The target is an AraC effector-binding domain-containing protein from Paenibacillus.

Target sequence: MNWRIEQREAFEVFGIERNFRFDEAGKIPVFWDECRQNGDYEKLFDAAGGARYPDGRGVPLEDGSFVIHAVCGYSDLGDNAYPYLICALKKPDHNTTGFKVVQIPKATWAVFRSEKTDRIGTEIPILFKQANSEWLPSSGYDHANGPNMEMYYTAPDGNYFEELWIPVKRAS

Starting minibinder sequence: MDKKKIFEIFNRYLKDYEDVLYGALFALQQQGERGLKYIFELLKKLPPEDREKAIEEIKKVIR

This is the structural model for those sequences.
Amino acid sequence: MNWRIEQREAFEVFGIERNFRFDEAGKIPVFWDECRQNGDYEKLFDAAGGARYPDGRGVPLEDGSFVIHAVCGYSDLGDNAYPYLICALKKPDHNTTGFKVVQIPKATWAVFRSEKTDRIGTEIPILFKQANSEWLPSSGYDHANGPNMEMYYTAPDGNYFEELWIPVKRAS
Amino acid sequence: MDKKKIFEIFNRYLKDYEDVLYGALFALQQQGERGLKYIFELLKKLPPEDREKAIEEIKKVIR
Repeated sequence: MNWRIEQREAFEVFGIERNFRFDEAGKIPVFWDECRQNGDYEKLFDAAGGARYPDGRGVPLEDGSFVIHAVCGYSDLGDNAYPYLICALKKPDHNTTGFKVVQIPKATWAVFRSEKTDRIGTEIPILFKQANSEWLPSSGYDHANGPNMEMYYTAPDGNYFEELWIPVKRAS
Repeated sequence: MDKKKIFEIFNRYLKDYEDVLYGALFALQQQGERGLKYIFELLKKLPPEDREKAIEEIKKVIR
């Protein structure tokens, strides 16, 4: 399993929020499709300064990352649900009017990287299961409070990979 | 709470119920021990024999 530990300062994201019950993760792809079809994805992409090739594909950022990512579980809804945000990293020059702004706290992150794939959007659930069921119990870490991040990348060869970022703390 | 033992119970009873496994793991991550109420509700999606065994084993770990 490909993993690393990173320390990160707090930062902000902005985007489109929907709440899901813990057993409704299978409905998240429908939420993404709705945002693509109703124009909200493109509005967010443009607000985050995204660029496209002539064929319509998004130009990846310098590190290969997509402009748009996701975060989830950034607030406690007090029941069996969590918030999910289709989002971009916020910069000072972004106009975030009409989007929700969420602060991601300073954290220690366990970062899990997928294998390369020819399709985006298939790897986060696999990484989540492996991180919690296989890695965490023997890692010397526990979960910390905070959201998960779902990060999407284009590799130099045109294939894709994904990263799951989970907040952790050293086990007592 | 001994999370290693809880993960072992999840792997034993939920390995063929991926949406239930995902929900249970995320509830535990997000809410810790408070999430057990929701996890027990998720277990209602299992066949009754597996549900009862999983609940019994989890309760032994958290006592």

All structures here are predictions, and every outcome is calculated from the modelled interface rather than measured.

## Design 1: position 22

The first mutation is Y to W at position 22, in the binder's second helix, where tyrosine rests against target A25 and F128. Predicted binding is weaker, so the starting design remains the current lead. Tryptophan keeps both contacts and adds target P125, but binder Q30 loses target F22. The larger ring may be awkward to accommodate.

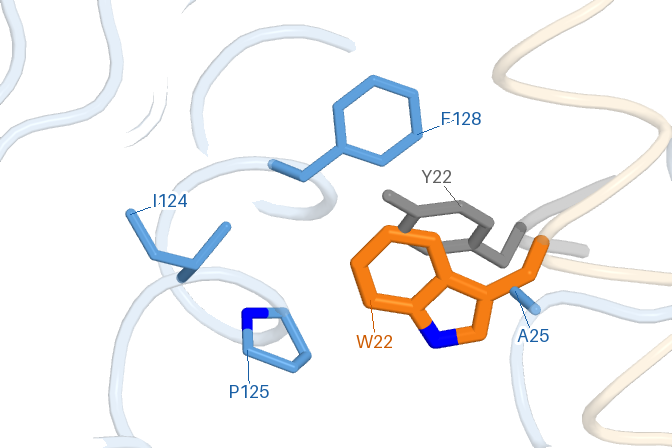
Y to W at position 22 near target A25, P125 and F128, with the old side chain gray, the new one orange and target residues blue. Here and below, any dashes link polar atoms that lie close in one sampled model; the description keeps to bonds found in a majority of the models.

## Design 2: positions 3 and 45

K to E at position 3 comes with K to T at position 45. Binder K3 only grazes target H143, while K45, in the third helix, forms a salt bridge with target D23. The pair is expected to reduce affinity sharply. E3 stays peripheral and T45 has no steady partner, so the lost bridge is the likelier cause, though neither mutation is isolated.

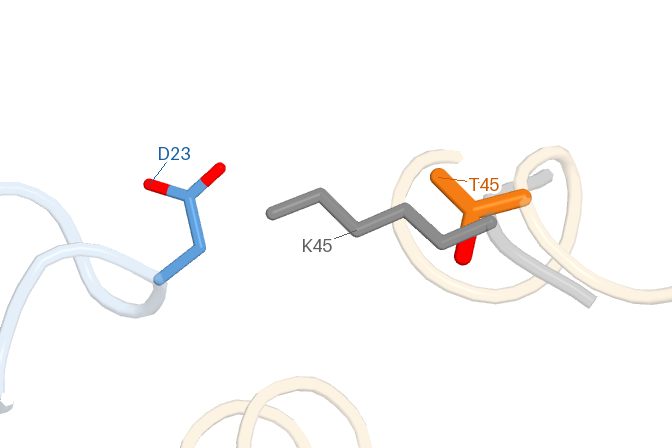
K to T at position 45, beside target D23.

## Design 3: positions 26 and 45

Here we have F to Y at position 26 and K to H at position 45. Binder F26 sits among target F22, C72, Y82 and F128, and K45 pairs with target D23. The calculation disfavors the combination. Tyrosine adds hydrogen bonds to the target backbone at C72 and G73, but histidine hardly reaches D23, and binder N11 and Q30 lose their hydrogen bonds. The gains apparently fail to cover the losses.

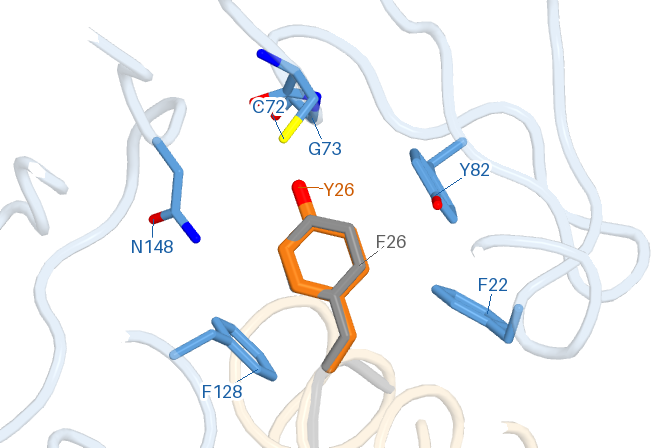
F to Y at position 26, among target F22, C72, G73, Y82 and F128.

## Design 4: position 23

G to F at position 23 puts a ring where the second helix just brushes target F22. Predicted binding is much weaker. The phenylalanine meets target D23, while binder Y22 loses target A25 and binder Q30 loses target G73. Glycine probably lets this helix settle close to the surface.

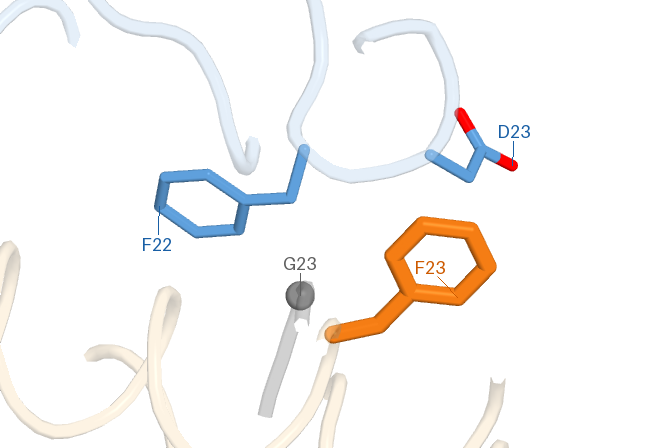
G to F at position 23, near target F22 and D23.

## Design 5: positions 7 and 34

This design combines F to L at position 7 with R to L at position 34. Binder F7 lies against target L136 and P137, and R34 forms a salt bridge with target D76. The result is a poorer predicted binder. L7 keeps only P137, and L34 has no stable contact. Reduced packing, the missing charge pair, or both could be responsible.

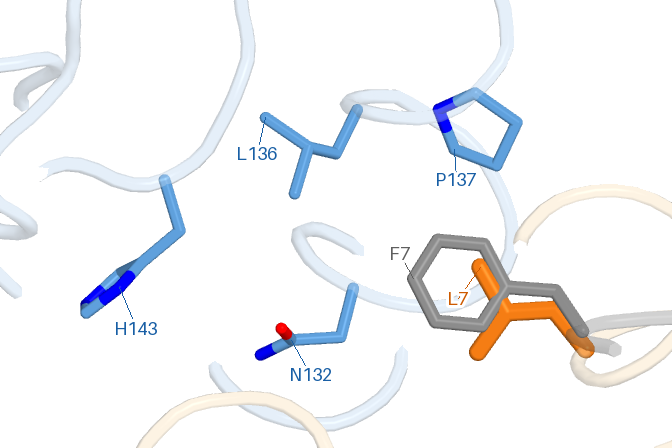
F to L at position 7, near target L136 and P137.

## Design 6: position 38

Y to M at position 38 replaces a third-helix ring that touches target F22 and N80. Predicted affinity is essentially unchanged, and the mutation is not kept. Methionine reaches the same residues, suggesting that a flexible hydrophobic chain can stand in for the ring in this setting.

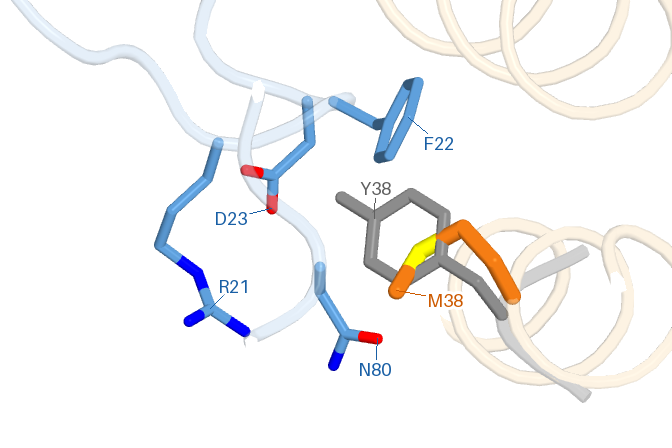
Y to M at position 38, beside target F22 and N80.

## Design 7: positions 21 and 42

Two leucines change: L to I at position 21, next to target K129, and L to A at position 42, next to target D23. This is predicted to weaken binding greatly. Neither replacement holds a contact, and the bridge from binder K45 to target D23 also disappears. Leucine's reach seems to matter at one or both sites.

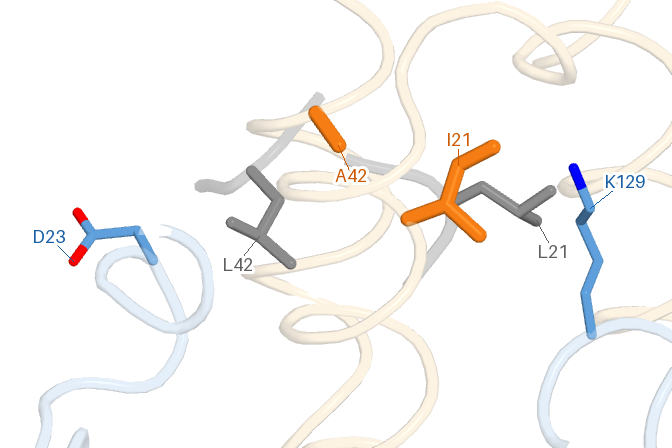
L to A at position 42 and L to I at position 21, with target D23 and K129.

## Design 8: position 27

A to M at position 27 lengthens a side chain facing target F22. The calculation disfavors it. Methionine still touches F22, but binder Y38 no longer does, so the longer chain may simply displace a neighbour.

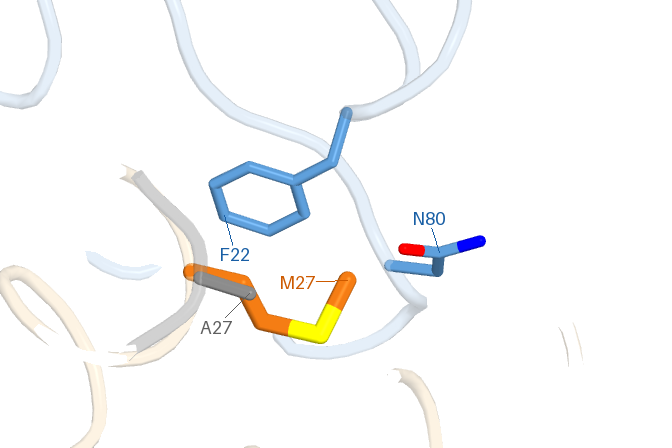
A to M at position 27, near target F22 and N80.

## Design 9: position 29

Q to N at position 29 shortens an amide side chain that lies against target H143 and hydrogen-bonds to target N148. The mutation is expected to reduce affinity. Asparagine keeps H143 but bonds to target N132 instead, and binder N11 loses its bond to target S133. Glutamine's extra methylene is probably needed to reach N148.

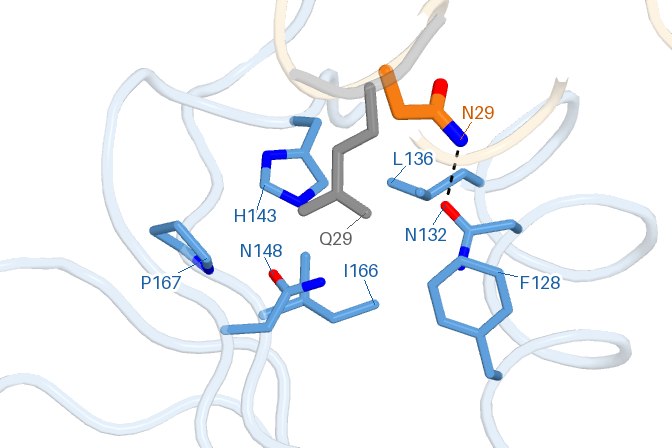
Q to N at position 29, among target N132, H143 and N148.

## Design 10: position 4

In the first helix, K to N at position 4 replaces a lysine touching target P137. Predicted binding is weaker. Asparagine retains that contact and adds a hydrogen bond to target D142, while other contacts come and go across the interface. They offer no clear explanation.

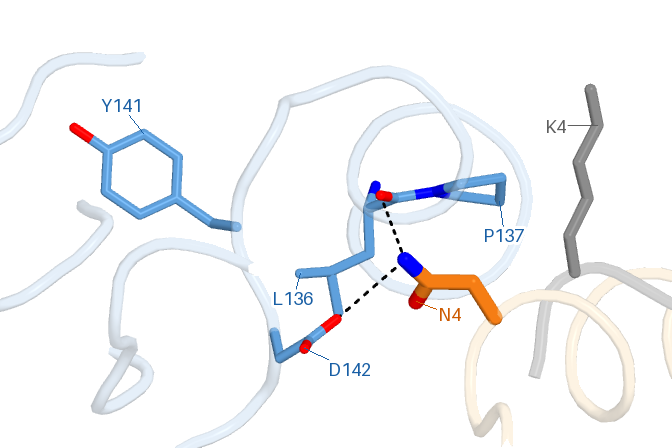
K to N at position 4, near target P137 and D142.

## Design 11: positions 26 and 38

F to I at position 26 alters the residue amid target F22, C72, Y82 and F128, and Y to D at position 38 alters the one against target F22 and N80. This is a far poorer predicted binder. Isoleucine loses C72, while aspartate keeps both neighbours. A carboxylate beside the F22 ring may be costly, as may a beta-branched residue in the helix, but the two cannot be separated.

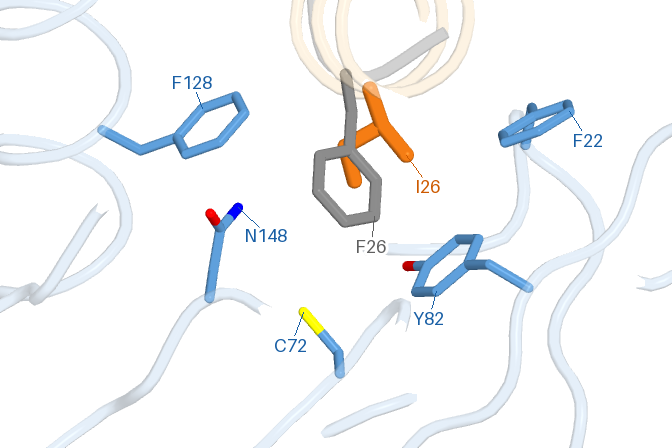
F to I at position 26, among target F22, C72, Y82 and F128.

## Design 12: positions 25 and 34

L to I at position 25 accompanies R to G at position 34. Binder L25 contacts target F128 and N132, and R34 pairs with target D76. Together the mutations are predicted to weaken binding. Isoleucine preserves its contacts, whereas glycine gives up the bridge and may loosen the third helix, making it the more plausible cause.

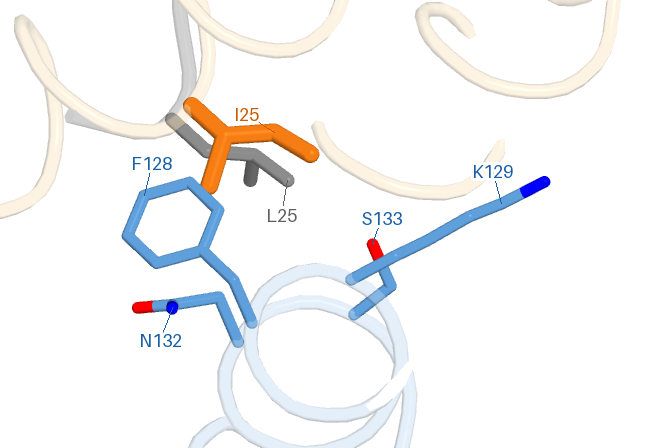
L to I at position 25, beside target F128 and N132.

## Design 13: position 30

Still on the starting design, Q to F at position 30 replaces a glutamine that touches target F22 and G73 and hydrogen-bonds to the backbone of target G146. Predicted binding is stronger, and this becomes the current lead.

The ring lies against target C72, G73, Y82 and N148, taking over the C72 contact from binder F26. Binder Y22 also gains a hydrogen bond to the backbone of target P125. Filling this partly aromatic site appears to be worth more than the glutamine's polar contact.

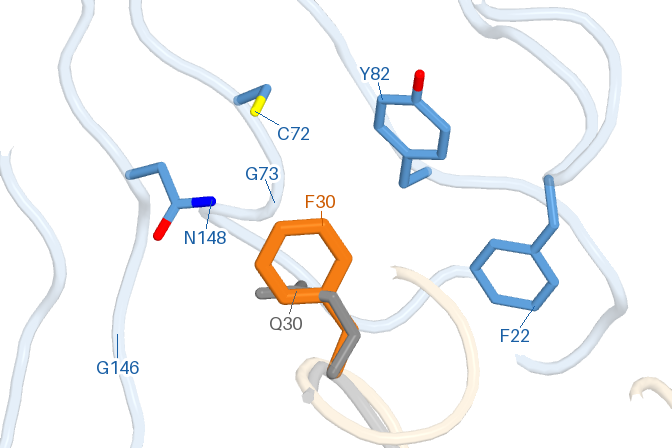
Q to F at position 30, among target C72, G73, Y82, G146 and N148.

## Design 14: positions 3 and 18

K to E at position 3 returns, now with E to Q at position 18. In the current lead, K3 skims target D142 and H143, and E18 forms a salt bridge with target K129. The pair is disfavored by the calculation. Q18 has no lasting contact, and E3 remains marginal. The lost bridge could explain this, though an acid near target D142 may also be unwelcome.

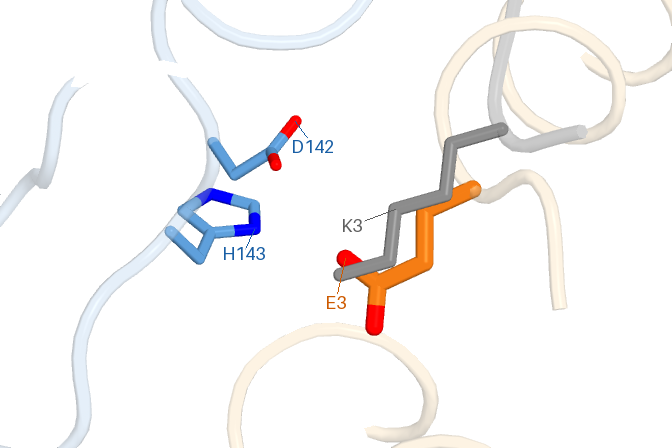
K to E at position 3, near target D142 and H143.

## Design 15: positions 11 and 22

Next come N to D at position 11 and Y to I at position 22. Binder N11 hydrogen-bonds to target S133, while Y22 touches target P125, F128 and K129 and bonds to the P125 backbone. The combination is expected to enhance affinity, and both mutations join F30 in the current lead.

I22 keeps F128 and K129, and D11 has no steady partner in this model. Binder K3 gains a hydrogen bond to target H143, and binder L25 reaches target K129. A compact residue at 22 may seat the helix better, but the contacts do not settle which mutation helps.

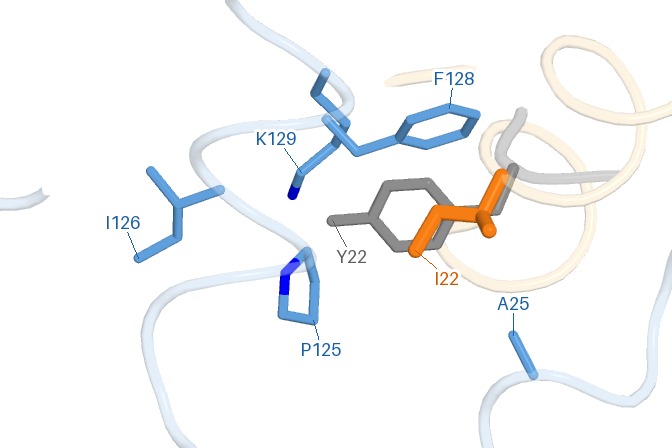
Y to I at position 22, near target P125, F128 and K129.

## Design 16: position 38

Y to M at position 38 is tried on this current lead, where tyrosine touches target D79 as well as F22 and N80. Predicted binding is far weaker. Methionine keeps F22 and N80 and bonds to N80 through its own backbone, but loses D79. Binder K3, K4 and F7 also lose contacts. A mutation that was neutral in design 6 is thus costly here, perhaps because the intervening mutations change how the binder sits.

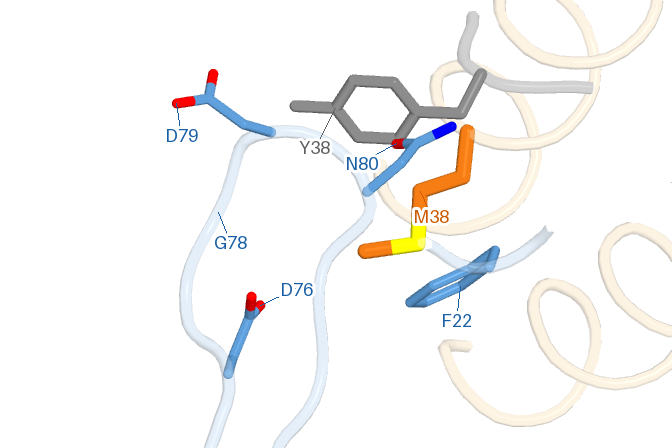
Y to M at position 38, with target F22, D79 and N80.

## Design 17: positions 7 and 26

Two rings are replaced: F to I at position 7 and F to L at position 26. Binder F7 now spans target N132, S133, L136 and P137, and F26 contacts target F22, C72, Y82 and F128. This is a better predicted binder, and both mutations pass into the current lead.

I7 keeps only N132, while L26 gives up C72 but retains its aromatic neighbours. With binder F30 covering C72, leucine may be enough. Binder K4 now touches target L136, hydrogen-bonds to the Y141 backbone and forms a salt bridge with D142. Those K4 contacts also appear in the strongly disfavored designs 2, 4 and 7, so they do not guarantee a gain.

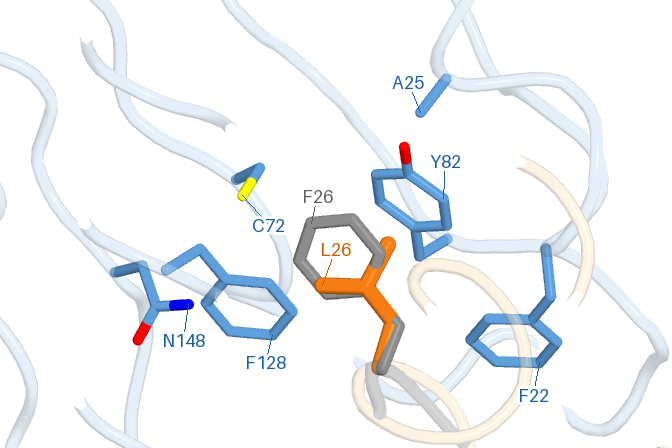
F to L at position 26, among target F22, C72, Y82 and F128.

## Design 18: position 23

G to M at position 23 adds a flexible side chain where glycine lightly brushes target F22 and D23. It is expected to reduce affinity substantially and is not kept. Methionine meets D23, but binder K4 loses its bonds to target Y141 and D142, and binder D2 comes close to the like-charged D142. As with phenylalanine, bulk here probably shifts the whole binder.

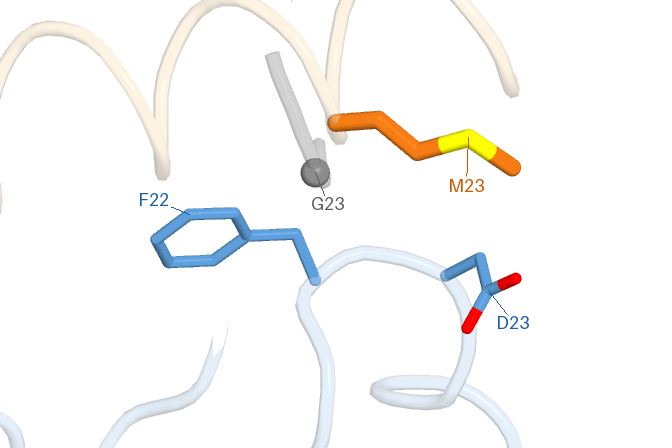
G to M at position 23, near target F22 and D23.

## The resulting binder

The best overall is design 17, with much stronger predicted binding than the start and a confidently modelled interface. It carries F to I at position 7, N to D at position 11, Y to I at position 22, F to L at position 26 and Q to F at position 30. In its model, binder D11 does hydrogen-bond to target S133.

Final sequence: MDKKKIIEIFDRYLKDYEDVLIGALLALQFQGERGLKYIFELLKKLPPEDREKAIEEIKKVIR

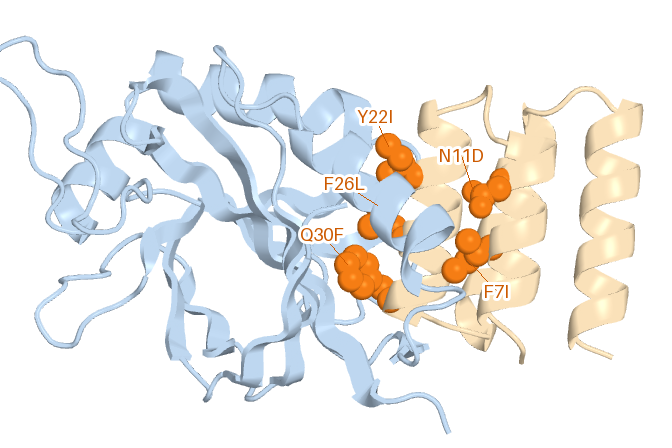
The final complex, with the target pale blue, the binder pale orange and side chains that differ from the start as orange spheres.

## What this target wants

The predictions favor a hydrophobic face on the binder's second helix, set against target F22, Y82 and F128. Phenylalanine at 30 is the one gain shown by a single mutation. Isoleucine at 22 and leucine at 26 also suit this face, though they arrive with D11 and I7 respectively and share the credit. Positions 23 and 27 fare best small, as glycine and alanine, and glutamine at 29 is preferred to the shorter asparagine.

Around that core, the calculation favors complementary charges: binder K4, E18, R34 and K45 pair with target D142, K129, D76 and D23 respectively. Every design that removes one of these binder charges is disfavored, although most carry a second mutation. Tyrosine is the safer choice at 38, as are the leucines at 21, 25 and 42. The predictions argue most clearly against bulk at 23, and they also discourage tryptophan at 22, methionine at 27, and assuming that a mutation tolerated in one design will be tolerated in another.